The target is a DUF6922 domain-containing protein from the Microgenomates group.

Target sequence: MIPKRLQGVLWSKRVSKLDKKRDAAYIVHQVLAHGGWQDLGWLIRTYGLGRIKRVFLDNPFRGYRPEKLNFAARILLGLKGFDEGKYGQTQLGRSR

Starting minibinder: MEEFEFPEEALKHMVDNYRDFVAEMSPEQREFLDELDPDESPEEVYELIKKEEEENPEAAEYRDVYMLAFQLKRFLKKQ

Modelled complex:
């Protein structure tokens, strides 16, 4: 069901033990934050942009590097007004 | 077309969102986007972007947008 090639992106649990509905927040964020183009294509085909957006907004996640957050939130999902501080890696961004 | 395995409707929305995002960029950042050459390899373009980050640390936040711009230019050139 979930492609085994995603195991490198979905590293917290075996892909065979993941469920697309139950684990949607984990899967969405891991693929948005760490996936390549093919992985993003799979994500969109699996959930649809609308559901991805709802999951993203309803489940804040502090694992995004700035470039990934800009791409995922602004380009892929088209978000303009969301609390970026809930999604960026720590303040994480003030460290050098 | 293997580079863009997105559903067509998703790609259309991404292009629209990309345009809105670029409109918010500084003239300097937009000028760098224009310099990205669709005939270069993805690896060469990525290295160019990394070099830009050395001179302009803010460019790191746009790394994936710059790569998208490059891929879009390549896609449109093949049309």
């Amino acid at each position: 069901m979930i492609p085994k090639r995603l195991q490198g992106v979905l590293w917290s649990k075996r892909v065979s033990k993941l469920d697309k509905k139950r684990d949607a927040a984990y899967i969405v964020h891991q693929v948005l934050a760490h996936g390549g183009w093919q992985d993003l294509g799979w994500l969109i085909r699996t959930y649809g942009l609308g559901r991805i957006k709802r999951v993203f907004l309803d489940n804040p996640f502090r694992g995004y590097r700035p470039e990934k957050l800009n791409f995922a939130a602004r380009i892929l999902l088209g978000l303009k007004g969301f609390d970026e501080g809930k999604y960026g890696q720590t303040q994480l961004g003030r460290s050098r | 077309m293997e580079e863009f395995e997105f559903p067509e409707e998703a790609l259309k929305h991404m292009v629209d969102n990309y345009r809105d995002f670029v409109a918010e960029m500084s003239p300097e950042q937009r000028e760098f986007l224009d310099e990205l050459d669709p005939d270069e390899s993805p690896e060469e373009v990525y290295e160019l972007i990394k070099k830009e980050e050395e001179e302009n640390p803010e460019a790191a936040e746009y790394r994936d947008v710059y790569m998208l711009a490059f891929q879009l230019k390549r896609f449109l050139k093949k049309q």

All structures and changes in binding described here are a computational model's predictions, not experimental observations.

The first variant combines D20E and E61M, and it comes out about level with the starting design in the prediction. On the binder's first helix, Glu20 keeps the salt bridge that Asp20 makes with the target's Lys80. On the fourth helix, Met61 still rests against the target's Pro66, but trades a backbone hydrogen bond to Asn70 for a packing contact. Elsewhere, the binder's Tyr18 loses touch with the target's Ile75, and its Asp64 stops packing against Lys68. The starting design remains the incumbent, the best so far and the base for the next mutation.

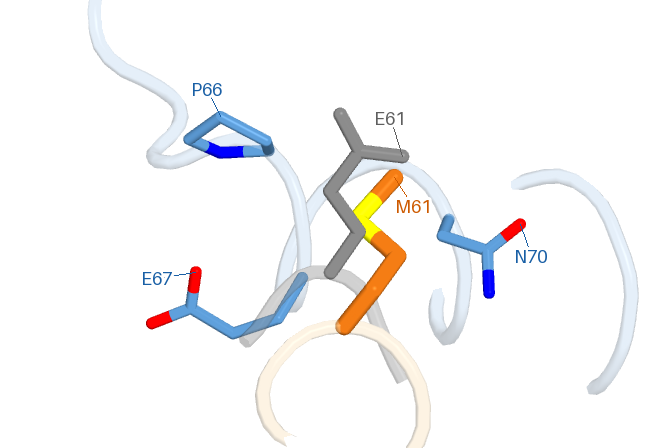
E61M beside the target's Pro66, Glu67 and Asn70, with the old side chain in gray, the new one in orange and target residues in blue. Only one of the repeated predictions is pictured each time, with dashes for its possible hydrogen bonds; the text goes by what most predictions agree on, which may be fewer bonds.

E5R comes out far behind in the prediction. Glu5, in the binder's opening loop, makes a backbone hydrogen bond to the target's Arg45, and with arginine in its place the model cannot settle on a binding pose. Putting a positive charge near another arginine is a plausible cause.

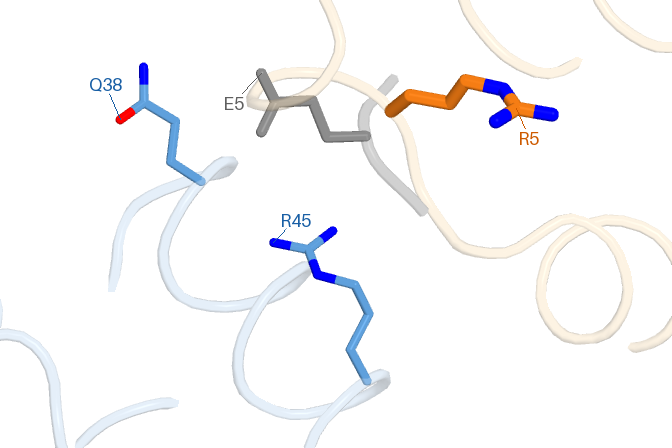
E5R with the target's Gln38 and Arg45.

Together, F21E and L68P finish roughly even with the incumbent in the prediction. Phe21, on the first helix, lies against the target's Asn70, Arg74 and Ile75, while Glu21 keeps only Arg74 and adds a salt bridge to Lys80. On the fourth helix, Leu68 touches the target's Trp37, Phe71 and Ile75, but proline reaches only Phe71. The binder also shifts, rearranging its opening loop's contacts and losing the salt bridge from its Glu24 to Arg74. Gains and losses may cancel, and neither mutation is kept.

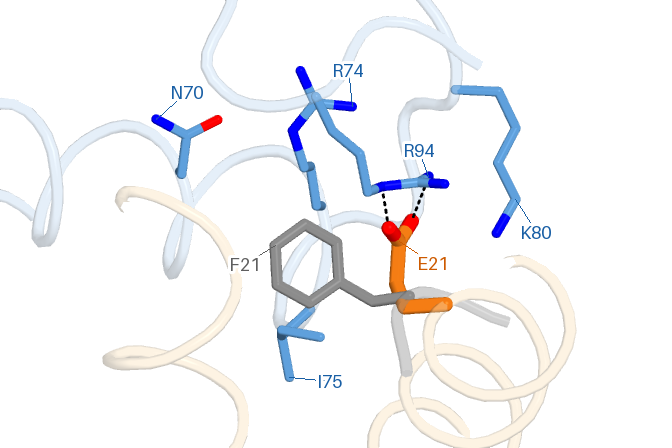
F21E among the target's Asn70, Arg74, Ile75, Lys80 and Arg94.

With M14Y, the design falls far behind in the prediction. Met14 reaches from the first helix to the target's Leu76, and the tyrosine variant has no reliable pose. A rigid ring with a polar tip may fit poorly where a flexible, nonpolar chain sits.

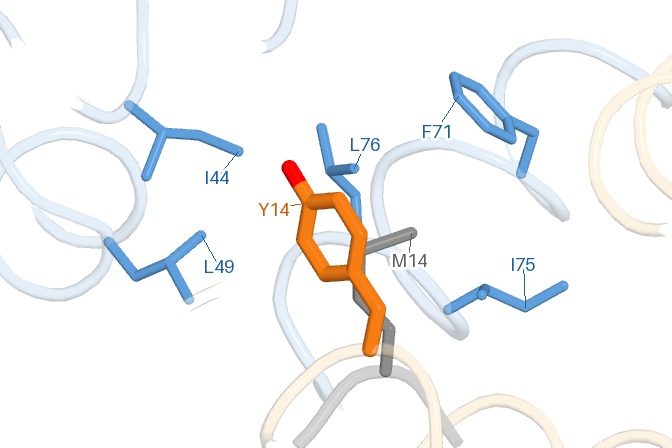
M14Y near the target's Ile44, Leu49, Phe71, Ile75 and Leu76.

F6Y ends in a near tie in the prediction. Like the phenylalanine it replaces in the opening loop, Tyr6 covers the target's Trp37, Leu40, Gly41 and Ile44, and it adds a hydrogen bond to the Trp37 backbone. The binder's Gln71 also picks up Trp37, while its Tyr18 and Phe21 lose Ile75 and Asn70, respectively. The site appears to accept either ring, and the incumbent stays.

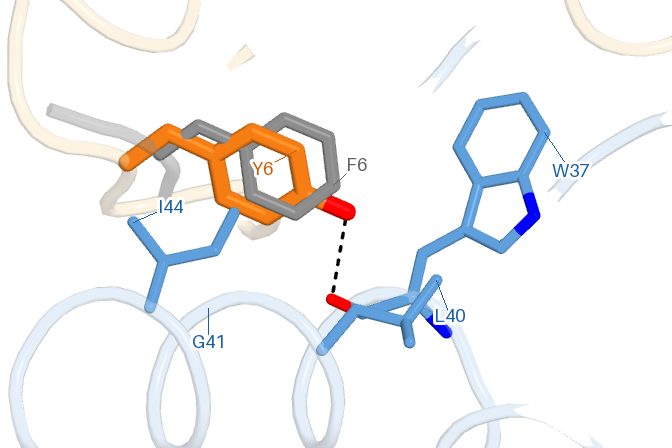
F6Y against the target's Trp37, Leu40, Gly41 and Ile44.

The prediction puts F21W far behind the incumbent. Where Phe21 lies across the target's Asn70, Arg74 and Ile75, tryptophan leaves the binder without a dependable placement. Its larger double ring may be more than this surface can accommodate.

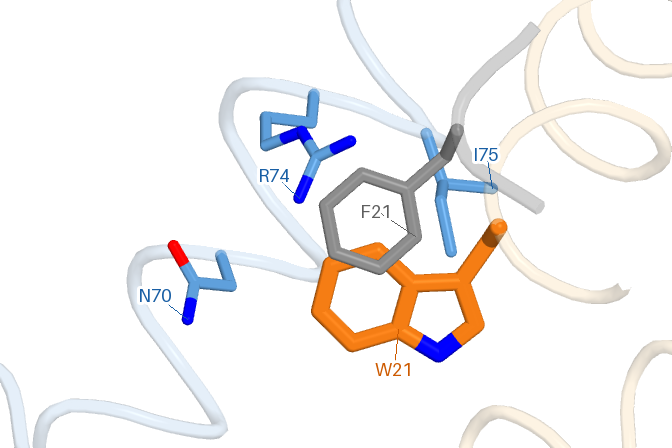
F21W with the target's Asn70, Arg74 and Ile75.

P7M also comes out a long way behind in the prediction. Pro7 sits against the target's Ile44 and Arg45, and no convincing complex emerges with methionine there. Proline restricts the backbone, so it may hold the opening loop in a shape that presents its neighbor Phe6 to the target.

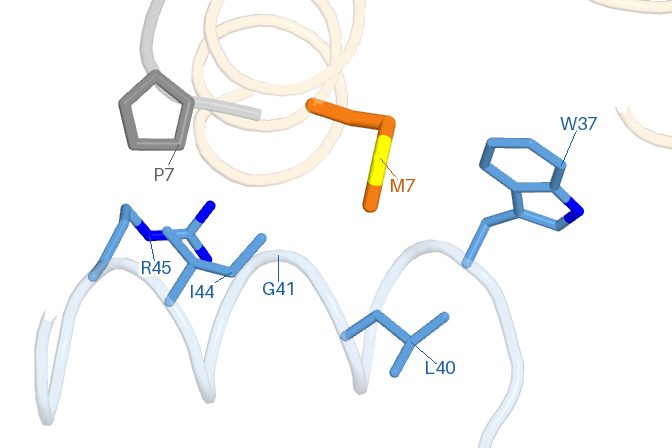
P7M, overlaid on the earlier design's pose, near the target's Trp37, Leu40, Gly41, Ile44 and Arg45.

Pairing A10V with F21V, both on the first helix, brings the design out ahead in the prediction. Val10 meets the same target residues as alanine, Ile44 and Leu49, with more nonpolar surface to offer. Val21 keeps the target's Arg74 and Ile75 but gives up Asn70, and the binder's Pro7 lifts away from Ile44 and Arg45. A fuller fit at position 10 or less bulk at 21 could help, but their contributions cannot be separated. This variant becomes the incumbent, carrying both valines forward.

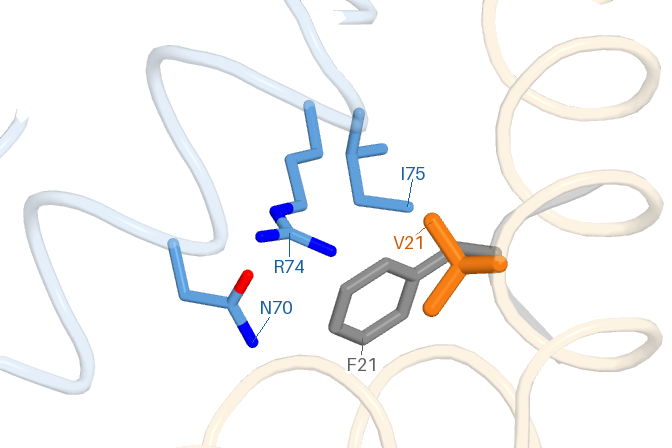
F21V beside the target's Asn70, Arg74 and Ile75.

F6L lands behind the new incumbent in the prediction. In that incumbent, Phe6 touches the target's Leu40, Gly41 and Ile44. Leucine keeps Leu40 and reaches Trp37 but loses Gly41 and Ile44, while the binder's Met14 gains a contact with Phe71. Glycine leaves a flat spot on a helix, which a ring probably covers better than a branched chain does, so Phe6 stays.

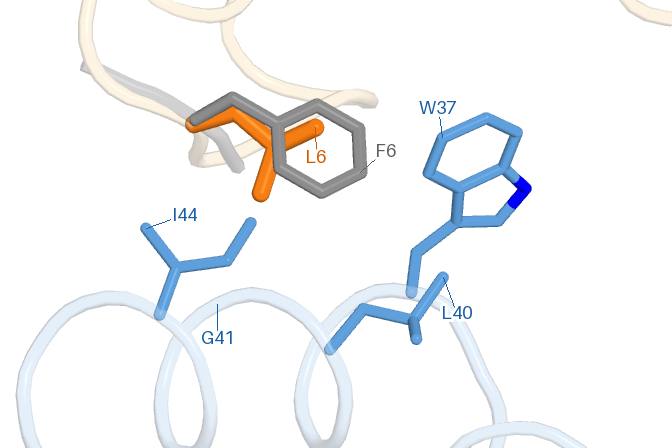
F6L with the target's Trp37, Leu40, Gly41 and Ile44.

The combination of V21Y and Y62W trails by a wide margin in the prediction. Tyr21 retains the target's Arg74 and Ile75 and regains Asn70. On the fourth helix, Tyr62 only grazes Asn70, and tryptophan makes no consistent contact with the target. The contacts do not explain so large a drop, and either mutation could be responsible.

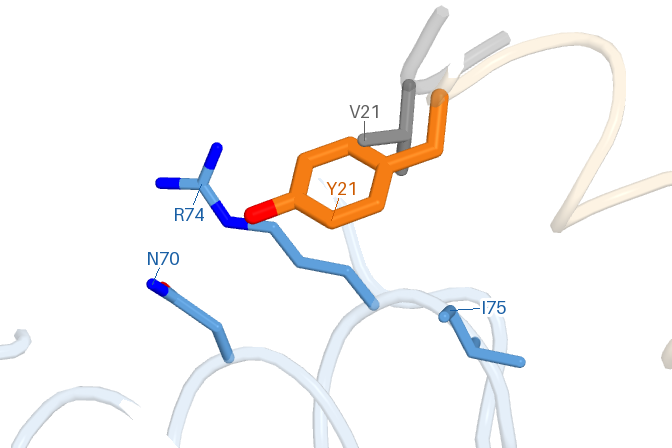
V21Y next to the target's Asn70, Arg74 and Ile75.

N17Y with E24Q comes out far behind in the prediction. Both sit on the first helix, where Asn17 hydrogen bonds to the backbone of the target's Ile75 and nestles against Ile75 and Gly78, and Glu24 forms a salt bridge with Arg74. The variant cannot be placed with confidence. It replaces a small hydrogen-bonding group with a bulky ring and also removes a charge, and either change might unsettle the helix's grip.

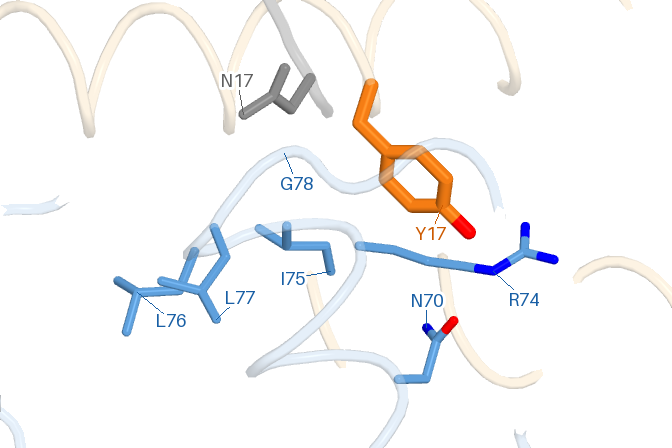
N17Y near the target's Asn70, Arg74, Ile75, Leu76, Leu77 and Gly78.

M14Q drops the design far behind in the prediction. In the incumbent, Met14 lies against the target's Ile75 and Leu76, whereas glutamine yields no trustworthy pose. The two side chains are similar in length, which suggests that a polar amide is unwelcome on this greasy patch.

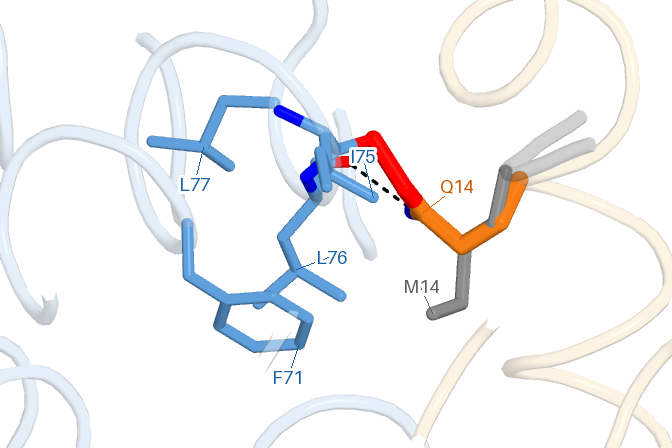
M14Q among the target's Phe71, Ile75, Leu76 and Leu77.

For D64V, the prediction is again a finish far behind the incumbent. Asp64, on the fourth helix, touches the target's Glu67 and Phe71 and forms a salt bridge with Lys68. Valine keeps the packing and adds Asn70, but cannot pair with the lysine. Elsewhere, the binder's Met14 gains Phe71 and its Val21 loses Arg74. The missing charge pair is the likeliest cost, and valine's modest preference for helices may add to it.

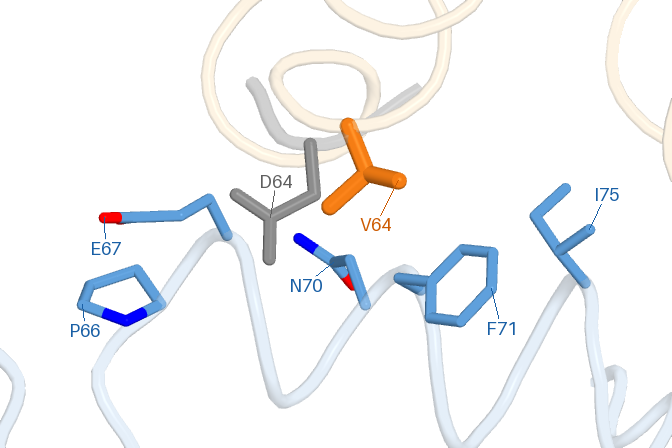
D64V with the target's Pro66, Glu67, Asn70, Phe71 and Ile75, the old binder overlaid on the new pose.

A variant carrying F6A and M14F winds up far behind in the prediction, with no settled binding arrangement. Alanine removes the ring that covers the target's Leu40, Gly41 and Ile44, while phenylalanine puts a stiff ring where methionine meets Ile75 and Leu76. Earlier results at both positions make each a suspect.

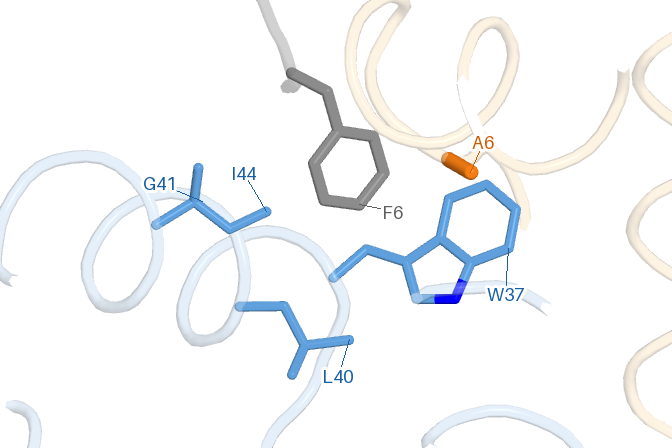
F6A, overlaid on the earlier design's pose, beside the target's Trp37, Leu40, Gly41 and Ile44.

On its own, N17I comes out far behind in the prediction, and the model finds no firm placement for it. Isoleucine is fairly close to asparagine in size, but its side chain cannot hydrogen bond to the backbone of the target's Ile75. That backbone lies at the end of a helix, where exposed carbonyls need partners, so Asn17 probably serves as a cap.

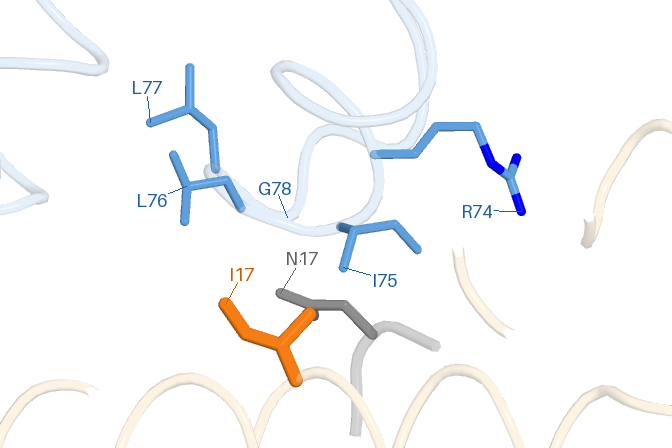
N17I alongside the target's Arg74, Ile75, Leu76, Leu77 and Gly78.

N17L plus D64H likewise sits far behind in the prediction and lacks a credible pose. Leucine cannot reproduce Asn17's hydrogen bond to the target's Ile75, and histidine lacks the negative charge that pairs Asp64 with Lys68. This agrees with the single mutations at these positions, though the cost cannot be divided between them.

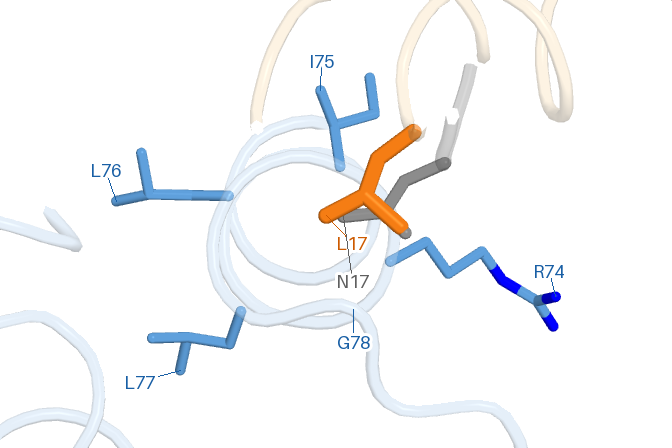
N17L with the target's Arg74, Ile75, Leu76, Leu77 and Gly78.

A60E comes out ahead in the prediction. Ala60, on the fourth helix, merely brushes the target's Glu67, while the longer glutamate reaches Arg65 and forms a salt bridge. It also brings its negative charge near Glu67, but the attraction seems to outweigh the repulsion. Glu60 joins the two valines in the new incumbent.

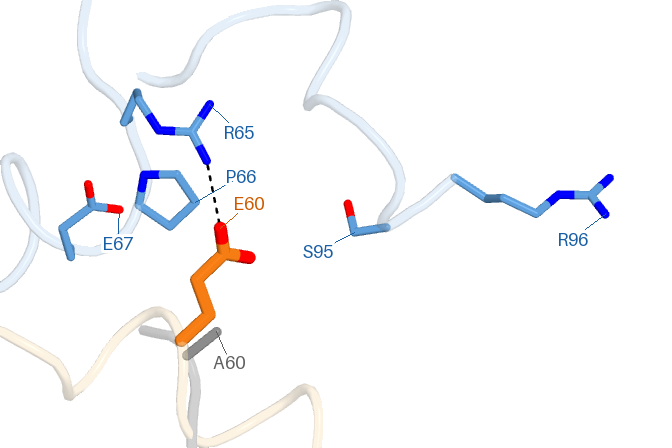
A60E near the target's Arg65, Pro66, Glu67, Ser95 and Arg96.

L68F moves ahead of that incumbent in the prediction and is kept. Phenylalanine touches the same target residues as leucine: Trp37, Phe71 and Ile75. With no new partner, the gain probably comes from a broader ring fitting more snugly into this aromatic, nonpolar cluster. The even result with proline here came with another mutation and a shifted pose, so it says little about the best fit.

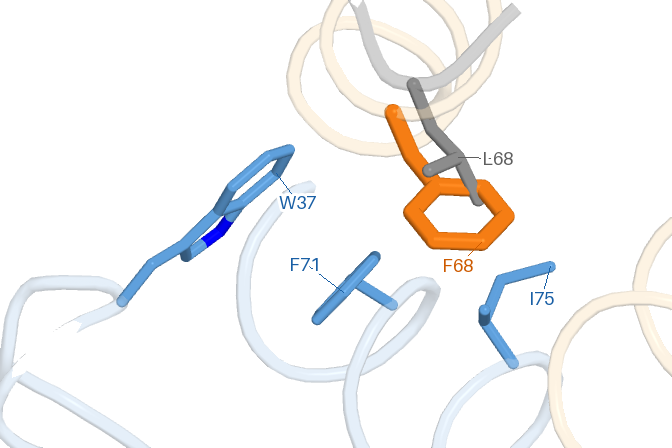
L68F against the target's Trp37, Phe71 and Ile75.

The best design overall carries A10V, F21V, A60E and L68F. It comes out far ahead of the starting design in the prediction, with a confidently modelled interface.

Final minibinder: MEEFEFPEEVLKHMVDNYRDVVAEMSPEQREFLDELDPDESPEEVYELIKKEEEENPEAEEYRDVYMFAFQLKRFLKKQ

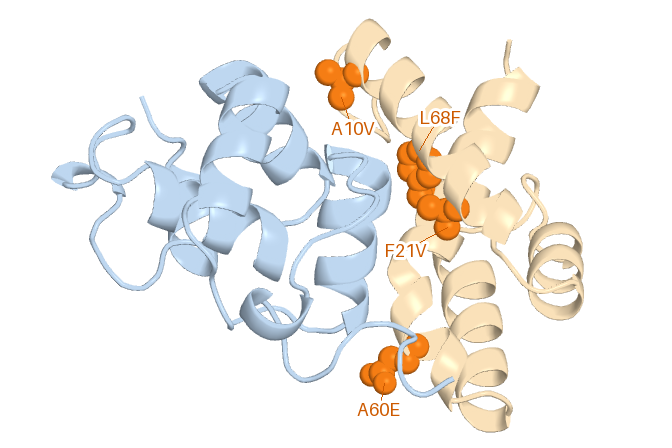
The final complex, with the target in pale blue, the binder in pale orange and side chains that differ from the start as orange spheres.

Against this target, the predictions favor a well-fitted nonpolar center. The binder does best with an aromatic ring at position 6, either phenylalanine or tyrosine, over the target's Leu40, Gly41 and Ile44, and with phenylalanine at 68 against Trp37, Phe71 and Ile75. They also favor proline at binder position 7 and flexible methionine at 14, beside the target's Ile75 and Leu76. Valines at 10 and 21 are supported as a pair.

Around that center, the predictions favor the binder's Asn17 bonding to the target's Ile75 backbone, and acidic side chains facing the target's basic ones. The clearest cases are binder Asp64 with target Lys68 and binder Glu60 with target Arg65. The binder's Asp20, Glu24 and Glu58 also pair with Lys80, Arg74 and Arg96 in the final model, though their individual value is untested. The changes to avoid in the binder, going by the predictions, are arginine at 5, losing the ring at 6, a ring or polar amide at 14, a hydrophobic replacement at 17, tryptophan at 21 and losing the negative charge at 64.